Student: The target is a DUF4265 domain-containing protein from Bacteroidota: MDKSIKVLFVQQVDDHFVTEGLWCTEEGEYYIVDNIPFIANRIALGDTIKVELDTEDNAYYFDDFVAVSGNSTIRVFPFNDSIIEEIRKQLLHLGCESEVFLERKIIAVNVPVDVNYKPVKEYLDNGEETGNWTYEESCLMHSV

The starting design is an 84-residue minibinder: RPLNMEGEDILIVFPGDMSVRDFLLSLFQARKEQARREGYADATADAEARARGGYRNPREIRRRAREAIASGEYPVVRLSVDER

Predicted starting complex, target first:
Amino acid sequence: MDKSIKVLFVQQVDDHFVTEGLWCTEEGEYYIVDNIPFIANRIALGDTIKVELDTEDNAYYFDDFVAVSGNSTIRVFPFNDSIIEEIRKQLLHLGCESEVFLERKIIAVNVPVDVNYKPVKEYLDNGEETGNWTYEESCLMHSV
Amino acid sequence: RPLNMEGEDILIVFPGDMSVRDFLLSLFQARKEQARREGYADATADAEARARGGYRNPREIRRRAREAIASGEYPVVRLSVDER
């Protein structure tokens, strides 16, 4: 039986707060991140974390990192949704998996540790330069 | 209002003078600028883990988020992602 829980990652930026719930799979006393984050920063698919149950609301919260996966997290923000599937297909060709938050036009991208990031970055830079999207390197574990 | 998201995937507490869209774009632009200034692209796995230090006080950040929600002074937006 899979032991997956939704873990809340609460982050502050200036006077703003963002909470994102990510599915994580139990691994002994720790948990493995099993979503590609859309909003949460510096988190990657496959990271190993500690989790705390908060009795105030009986929800599971991120507590600390135990080990990093070596994967990178990129977010792509296309300026129209007609190109989303083309972007996902090309990134998959380059070895990257992705999730889509269509309502907000966010493509969350996982770059596996063994993928050569240079061609991925070149693709992303080209689309940004030609005005098709902007992107961010939310968690960059790869050399460039 | 609790941080627990029964069925939602994202909760945002932000200043009430901008749309959710404008907030997200500004957040990502700010993170992009910070990463460029810090030389993120050359980080090793160990260096990146240390640079993640912005997560070092999760209980305190959680407490502050709850205080912001309880104050009633900030819009609270709850979003659901299909497929989650």
């Amino acid at each position: 039986m899979d032991k997956s829980i939704k873990v809340l990652f609460v982050q502050q930026v200036d006077d703003h707060f963002v909470t994102e719930g990510l599915w994580c799979t139990e691994e002994g006393e720790y948990y493995i991140v099993d979503n590609i984050p859309f909003i949460a920063n510096r988190i990657a698919l496959g990271d190993t974390i500690k989790v705390e149950l908060d009795t105030e609301d009986n929800a599971y919260y991120f507590d600390d990192f135990v080990a990093v996966s070596g994967n990178s997290t990129i977010r792509v923000f296309p300026f129209n949704d007609s190109i989303i599937e083309e972007i996902r297909k090309q990134l998959l060709h380059l070895g990257c998996e992705s999730e889509v938050f269509l309502e907000r036009k966010i493509i969350a991208v996982n770059v596996p540790v063994d993928v050569n990031y240079k061609p991925v970055k070149e693709y992303l830079d080209n689309g940004e330069e030609t005005g098709n999207w902007t992107y961010e390197e939310s968690c960059l574990m790869h050399s460039v | 209002r609790p941080l627990n998201m029964e069925g939602e995937d994202i909760l945002i507490v932000f200043p009430g003078d901008m749309s959710v869209r404008d907030f997200l774009l500004s957040l990502f632009q700010a993170r992009k600028e910070q990463a460029r200034r810090e030389g993120y692209a050359d980080a090793t796995a160990d260096a990146e883990a240390r640079a993640r230090g912005g997560y070092r006080n999760p209980r305190e950040i959680r407490r502050r988020a709850r205080e912001a929600i309880a104050s009633g002074e900030y819009p609270v937006v709850r979003l659901s992602v299909d497929e989650r």

Where do they meet?

Tutor: The binder's first strand pairs with the target's strand at F17, T19 and G21. Its first helix lies against target I39 and F77, and its fourth runs from target F17 to the acidic E52, D54, E56 and D57. All the structures and binding changes here are computed, not measured. Each round makes substitutions in the parent sequence, the best binder so far.

Student: Round one combines N4D and R52E. N4 hydrogen-bonds to target D57, while R52 has no lasting partner. I claim this variant binds better. Do you agree?

Tutor: I disagree; predicted binding is about equal. Neither new residue holds a target contact, so the D57 link seems dispensable. The parent stays.

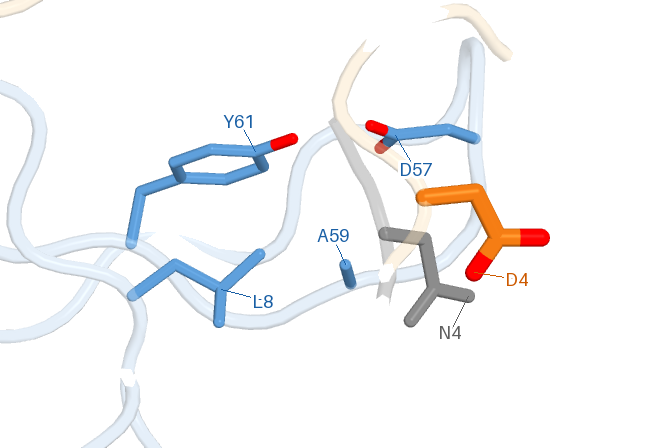
N4D near target D57 and A59, with the old side chain gray, the new one orange and target residues blue. These views use one predicted model apiece and draw its polar contacts as dashes; only those that persist from model to model count as bonds in the text.

Student: Next come D9K and A65Y. D9 has a salt bridge to target K6 and pairs its backbone with G21; A65 rests on target F17. Can this variant out-bind the parent?

Tutor: No, it is predicted to fall short. K9 bridges to target E20 instead, and Y65 spreads over target V10, F17 and T19. Losing the K6 bridge and strand pairing may be the cost, but neither substitution is isolated.

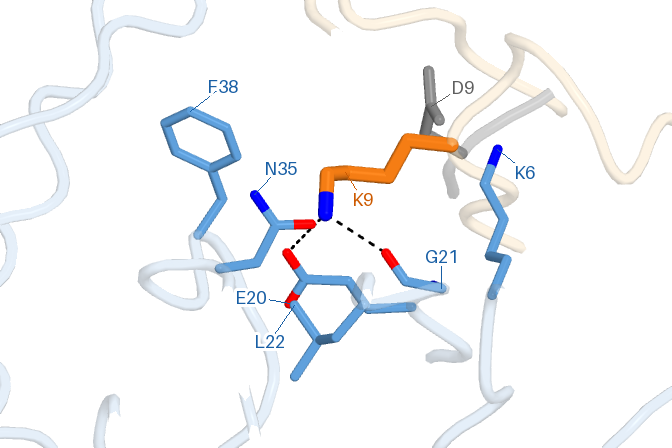
D9K with target K6, E20, G21 and F38.

Student: Take Y55D with R64N. Y55 lies against target Q11, I43 and F62, and R64 hydrogen-bonds to target Q12. What happens to engagement?

Tutor: Probably no change. D55 lets go of the target and N64 keeps only a contact with target F17. The contacts don't explain why those losses are tolerated.

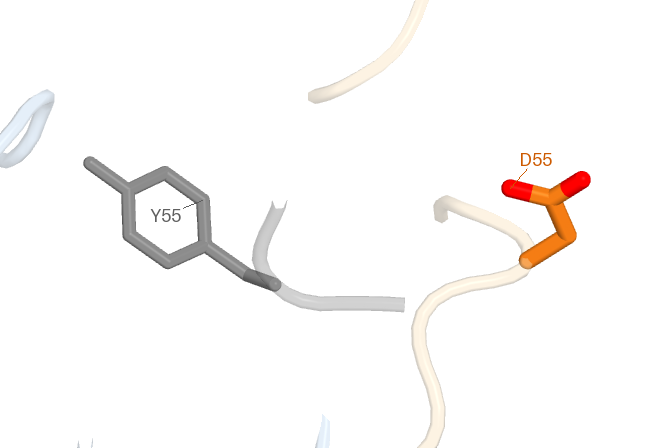
Y55D, with the old binder overlaid on the new pose and no target residue close enough to draw.

Student: R52Y replaces that unpartnered arginine in the third helix. Does the variant hold on as well?

Tutor: Yes, just as well in the model. The tyrosine finds no partner either.

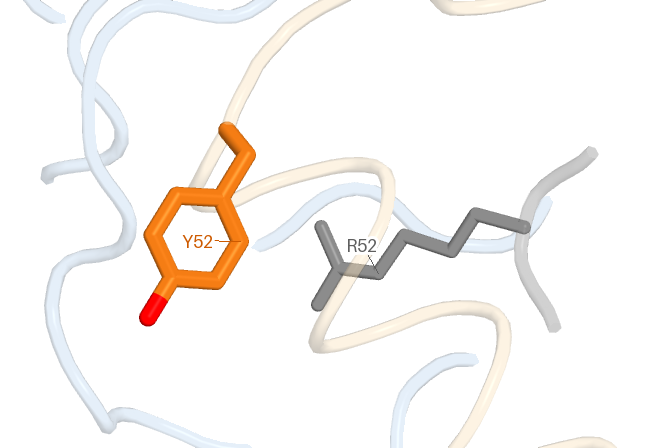
R52Y, with the old binder overlaid on the new pose and no target residue nearby.

Student: Would you tag R52L, at the same spot, as better, worse or a tie?

Tutor: A predicted tie. Leucine also stays clear of the target, so its hydrophobicity probably goes unused.

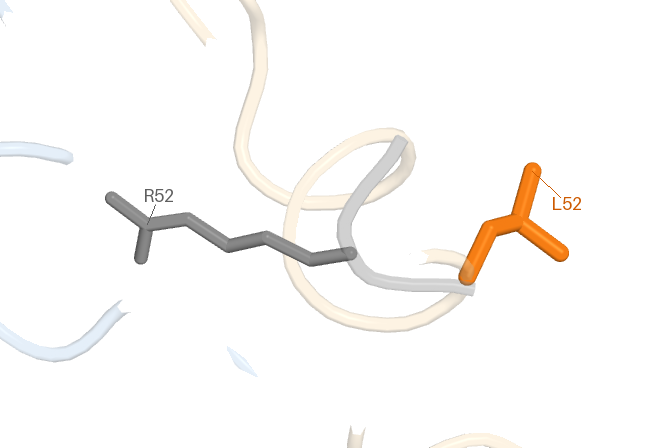
R52L, with the old binder overlaid on the new pose and no target residue in range.

Student: A49, in the same helix, also lacks a steady target contact. Does A49L help, hurt or do neither?

Tutor: It is computed to be neutral. The longer side chain still makes no lasting contact.

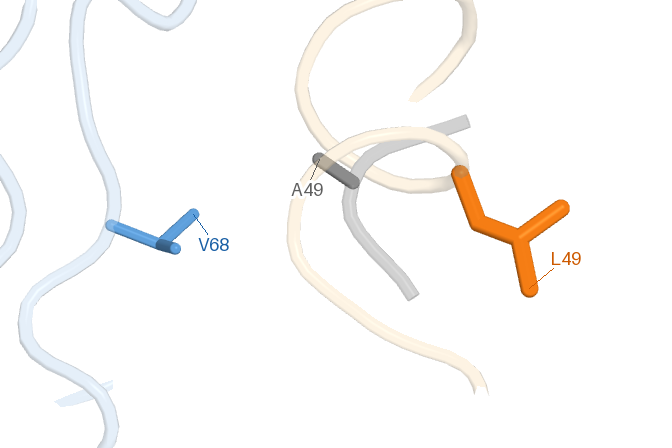
A49L with target V68.

Student: R52Q gives the unengaged position 52 a neutral polar group. I claim it improves binding.

Tutor: I disagree; the prediction is about level. Glutamine makes no stable contact, and side-chain chemistry seems to matter little here. The starting design is still the parent.

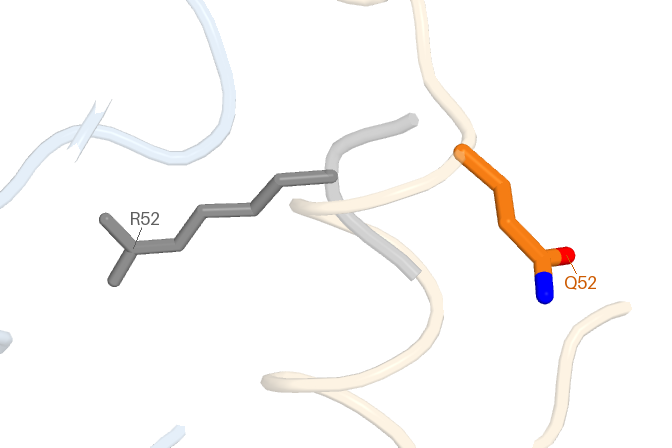
R52Q, with the old binder overlaid on the new pose and no target residue close by.

Student: F14, just after the first strand, leans on target H16. Can F14S out-bind the parent?

Tutor: Yes, the model says it can. S14 makes a backbone hydrogen bond to H16. A small polar residue may let this loop settle against the histidine better than a bulky ring does. F14S joins the parent sequence.

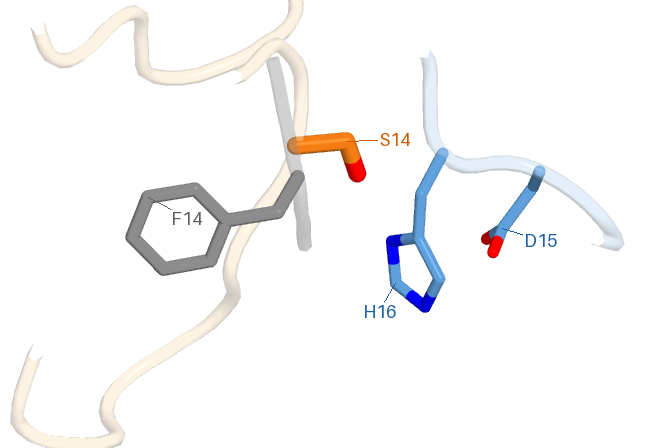
F14S with target D15 and H16.

Student: Now A51I and A65W. A51 grazes target V66, and A65 sits on target F17. What do you expect for engagement?

Tutor: Probably no change. I51 reaches target V68, while W65 covers target V10, F17, T19 and Y61 and hydrogen-bonds to T19. Binder L3 loses target Y61, so some of this may just be an exchange of contacts.

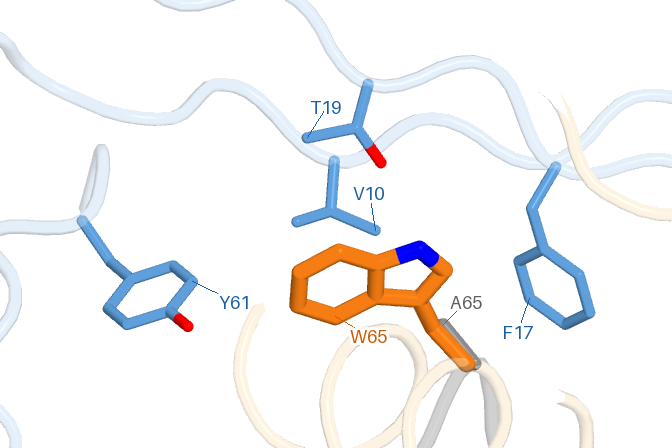
A65W with target V10, F17, T19 and Y61.

Student: A47, in the third helix, only brushes target V68 and M141. Does A47P hold on as well?

Tutor: Yes, equally well by prediction. Proline nestles against target F65, V66 and A67, but binder D46 loses its salt bridge to target R42, perhaps offsetting that. The parent is unchanged.

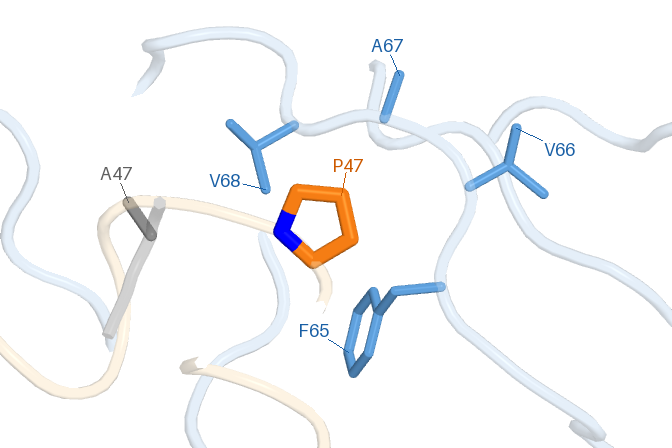
A47P near target F65, V66 and A67, with the old binder overlaid on the new pose.

Student: R31 hydrogen-bonds to target Q11 and the I39 backbone, touches V13 and N41, and sits near the target's like-charged R75. How would you tag R31Y?

Tutor: A tie in the model. Tyrosine removes the charge and keeps the V13, N41 and I39 contacts, but lacks the Q11 bond. Those effects may cancel.

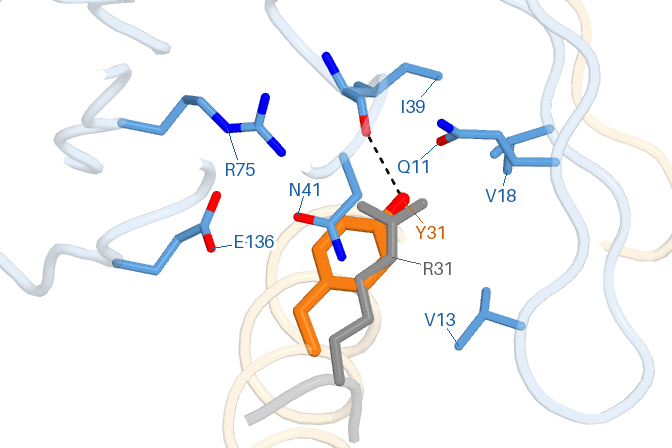
R31Y with target Q11, V13, I39, N41 and R75.

Student: D46 forms a salt bridge with target R42. How do you rate D46E?

Tutor: Neutral, as predicted. Glutamate keeps the bridge and reaches target M141, so either acid seems to serve.

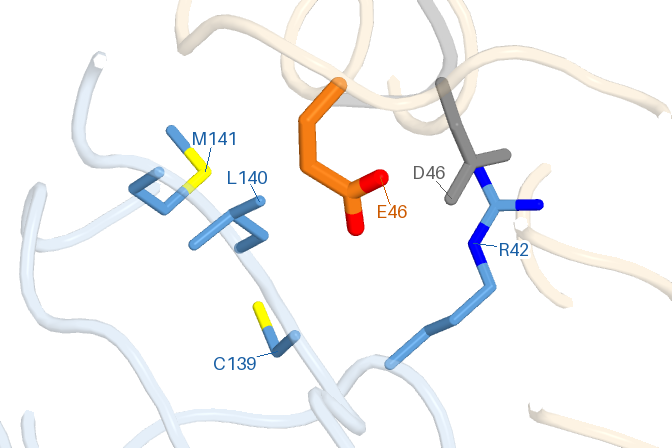
D46E with target R42 and M141.

Student: R66 bridges to target D54, E56 and D57 and hydrogen-bonds to Y61. My claim is that R66Q binds better.

Tutor: I disagree; it is modelled as about equal. Q66 keeps only a hydrogen bond to D54, while binder R59 gains a bridge to target D63. That may compensate, and exposed salt bridges often contribute little because water competes for the charges.

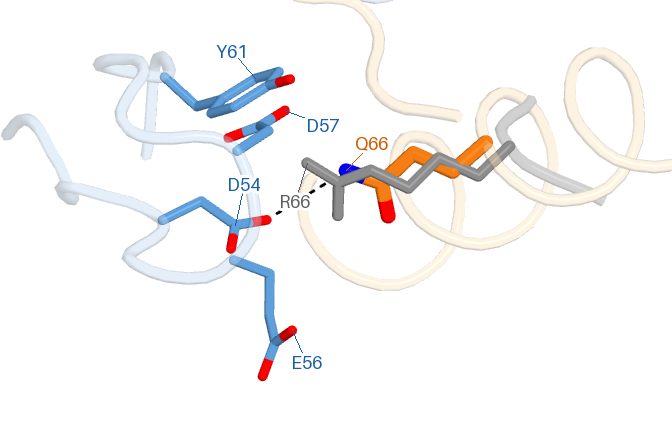
R66Q with target D54, E56, D57 and Y61.

Student: What about R31Y and A47P together? The parent still has R31 bonded to target Q11 and I39, and A47 skimming target V68 and M141. Can the pair out-bind it?

Tutor: Yes, it is predicted to. Y31 bonds to both Q11 and the I39 backbone, and P47 lies against target F65 and V66. Binder E38 and A43 also engage target R42. Each substitution tied alone, so the gain belongs to the pair, perhaps because together they seat the helices better. Both are carried forward.

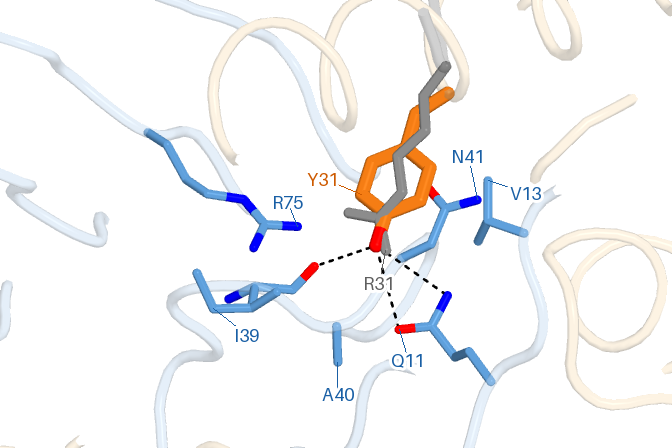
R31Y with target Q11, I39, N41 and R75.

Student: Y31Q then replaces the tyrosine bonded to target Q11 and I39. What follows for engagement?

Tutor: Probably weaker engagement. Glutamine still touches target N41 and bonds to R75, but loses both original hydrogen bonds. Arginine and tyrosine each reach the I39 backbone, and glutamine may be too short. Y31 stays.

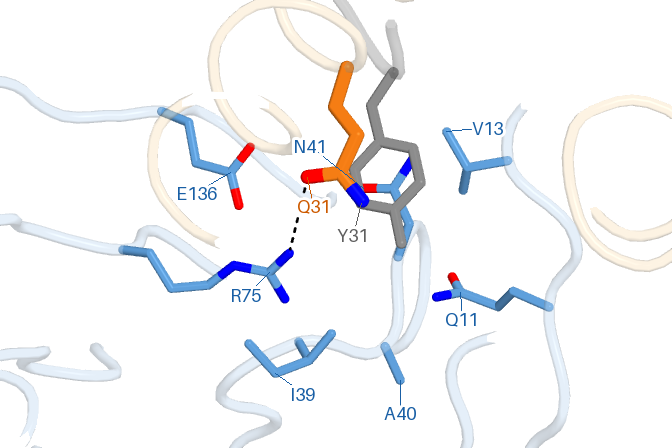
Y31Q with target Q11, I39, N41 and R75.

Student: L79, on the second strand, rests against target F101. Does L79S hold on as well?

Tutor: Yes, just as well in the prediction. Serine still touches F101 and adds a hydrogen bond to target R104, which may make up for its smaller surface. The parent keeps leucine.

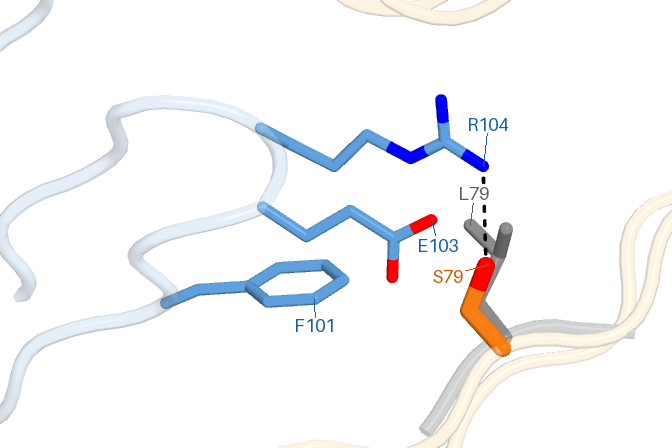
L79S with target F101 and R104.

Student: R50 bridges to target D47, bonds to the R42 backbone and lies against F65 and V68. Which tag does R50K get?

Tutor: Worse, by prediction. Lysine keeps those partners, but binder A43 and G53 lose backbone hydrogen bonds to target R42 and N41. Arginine's broad, flat guanidinium group may brace this region in a way lysine cannot, so R50 stays.

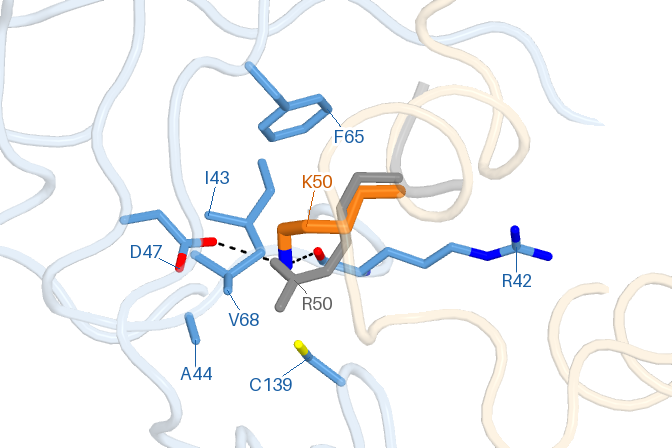
R50K with target R42, D47, F65 and V68.

Student: F23, in the first helix, contacts target H16 and V18. Does F23L help, hurt or do neither?

Tutor: It is predicted to help. Leucine hardly reaches H16, but binder I12 now meets target V18, S14 hydrogen-bonds to H16, and L24 meets target R104. Removing the ring may give these neighbors room to fit. F23L enters the parent sequence.

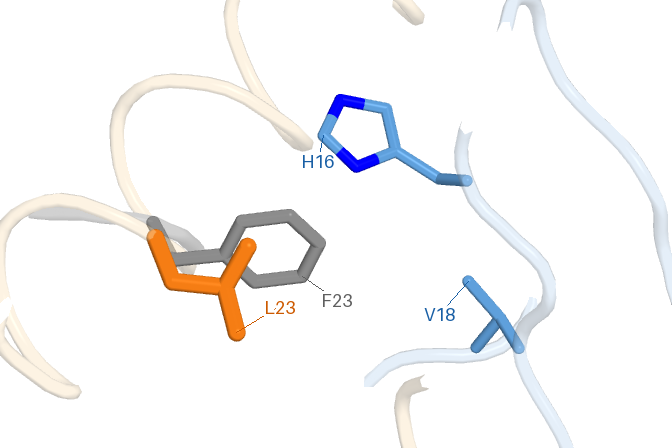
F23L with target H16 and V18.

Student: G54 pairs its backbone with target Q12. I claim G54D is a better binder.

Tutor: I disagree; it is predicted to bind worse. Aspartate bonds to target Q11 and N41 and bridges to R42, but the Q12 pairing disappears, as do backbone bonds from binder A43 and A49 to R42. Glycine may allow a loop shape that aspartate disfavors.

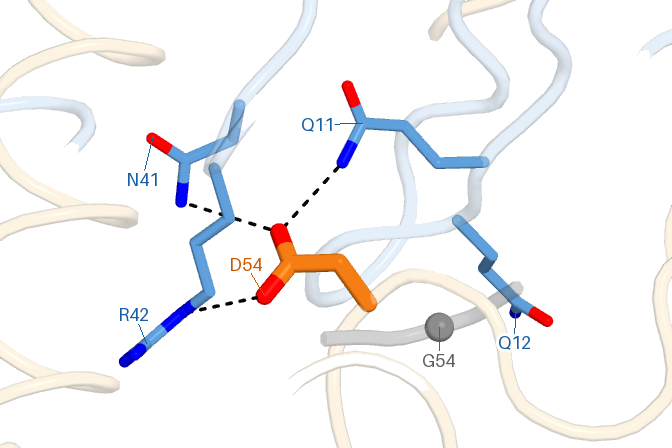
G54D with target Q11, Q12, N41 and R42.

Student: Which design comes out best overall?

Tutor: The one carrying F14S, F23L, R31Y and A47P. It has a confidently modelled interface and is predicted to bind far better than the start.

Its sequence is: RPLNMEGEDILIVSPGDMSVRDLLLSLFQAYKEQARREGYADATADPEARARGGYRNPREIRRRAREAIASGEYPVVRLSVDER

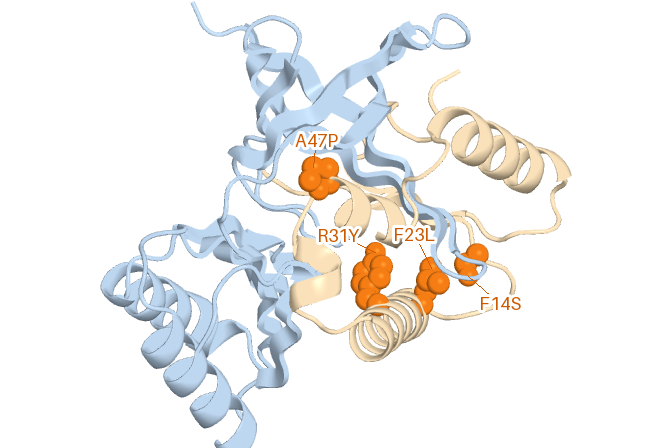
The final complex, with the target pale blue, the binder pale orange and side chains that differ from the start as orange spheres.

Student: So what does this target want from a binder?

Tutor: The predictions favor keeping the backbone pairing of binder D9, L11 and V13 with target G21, T19 and F17, and of binder G54 with target Q12. Near target H16, they prefer less bulk: serine at binder position 14 and leucine at 23. They favor tyrosine at 31, reaching target Q11 and I39, together with proline at 47 against target F65. Position 50 does better with arginine than lysine beside target R42 and D47.

Binder positions 49 and 52 offer little, and the side-chain contacts of 4, 55, 64 and 66 appear replaceable. The predictions argue against glutamine at 31, aspartate at 54 and D9K combined with A65Y, each of which gains new contacts while giving up hydrogen bonds to the target's backbone.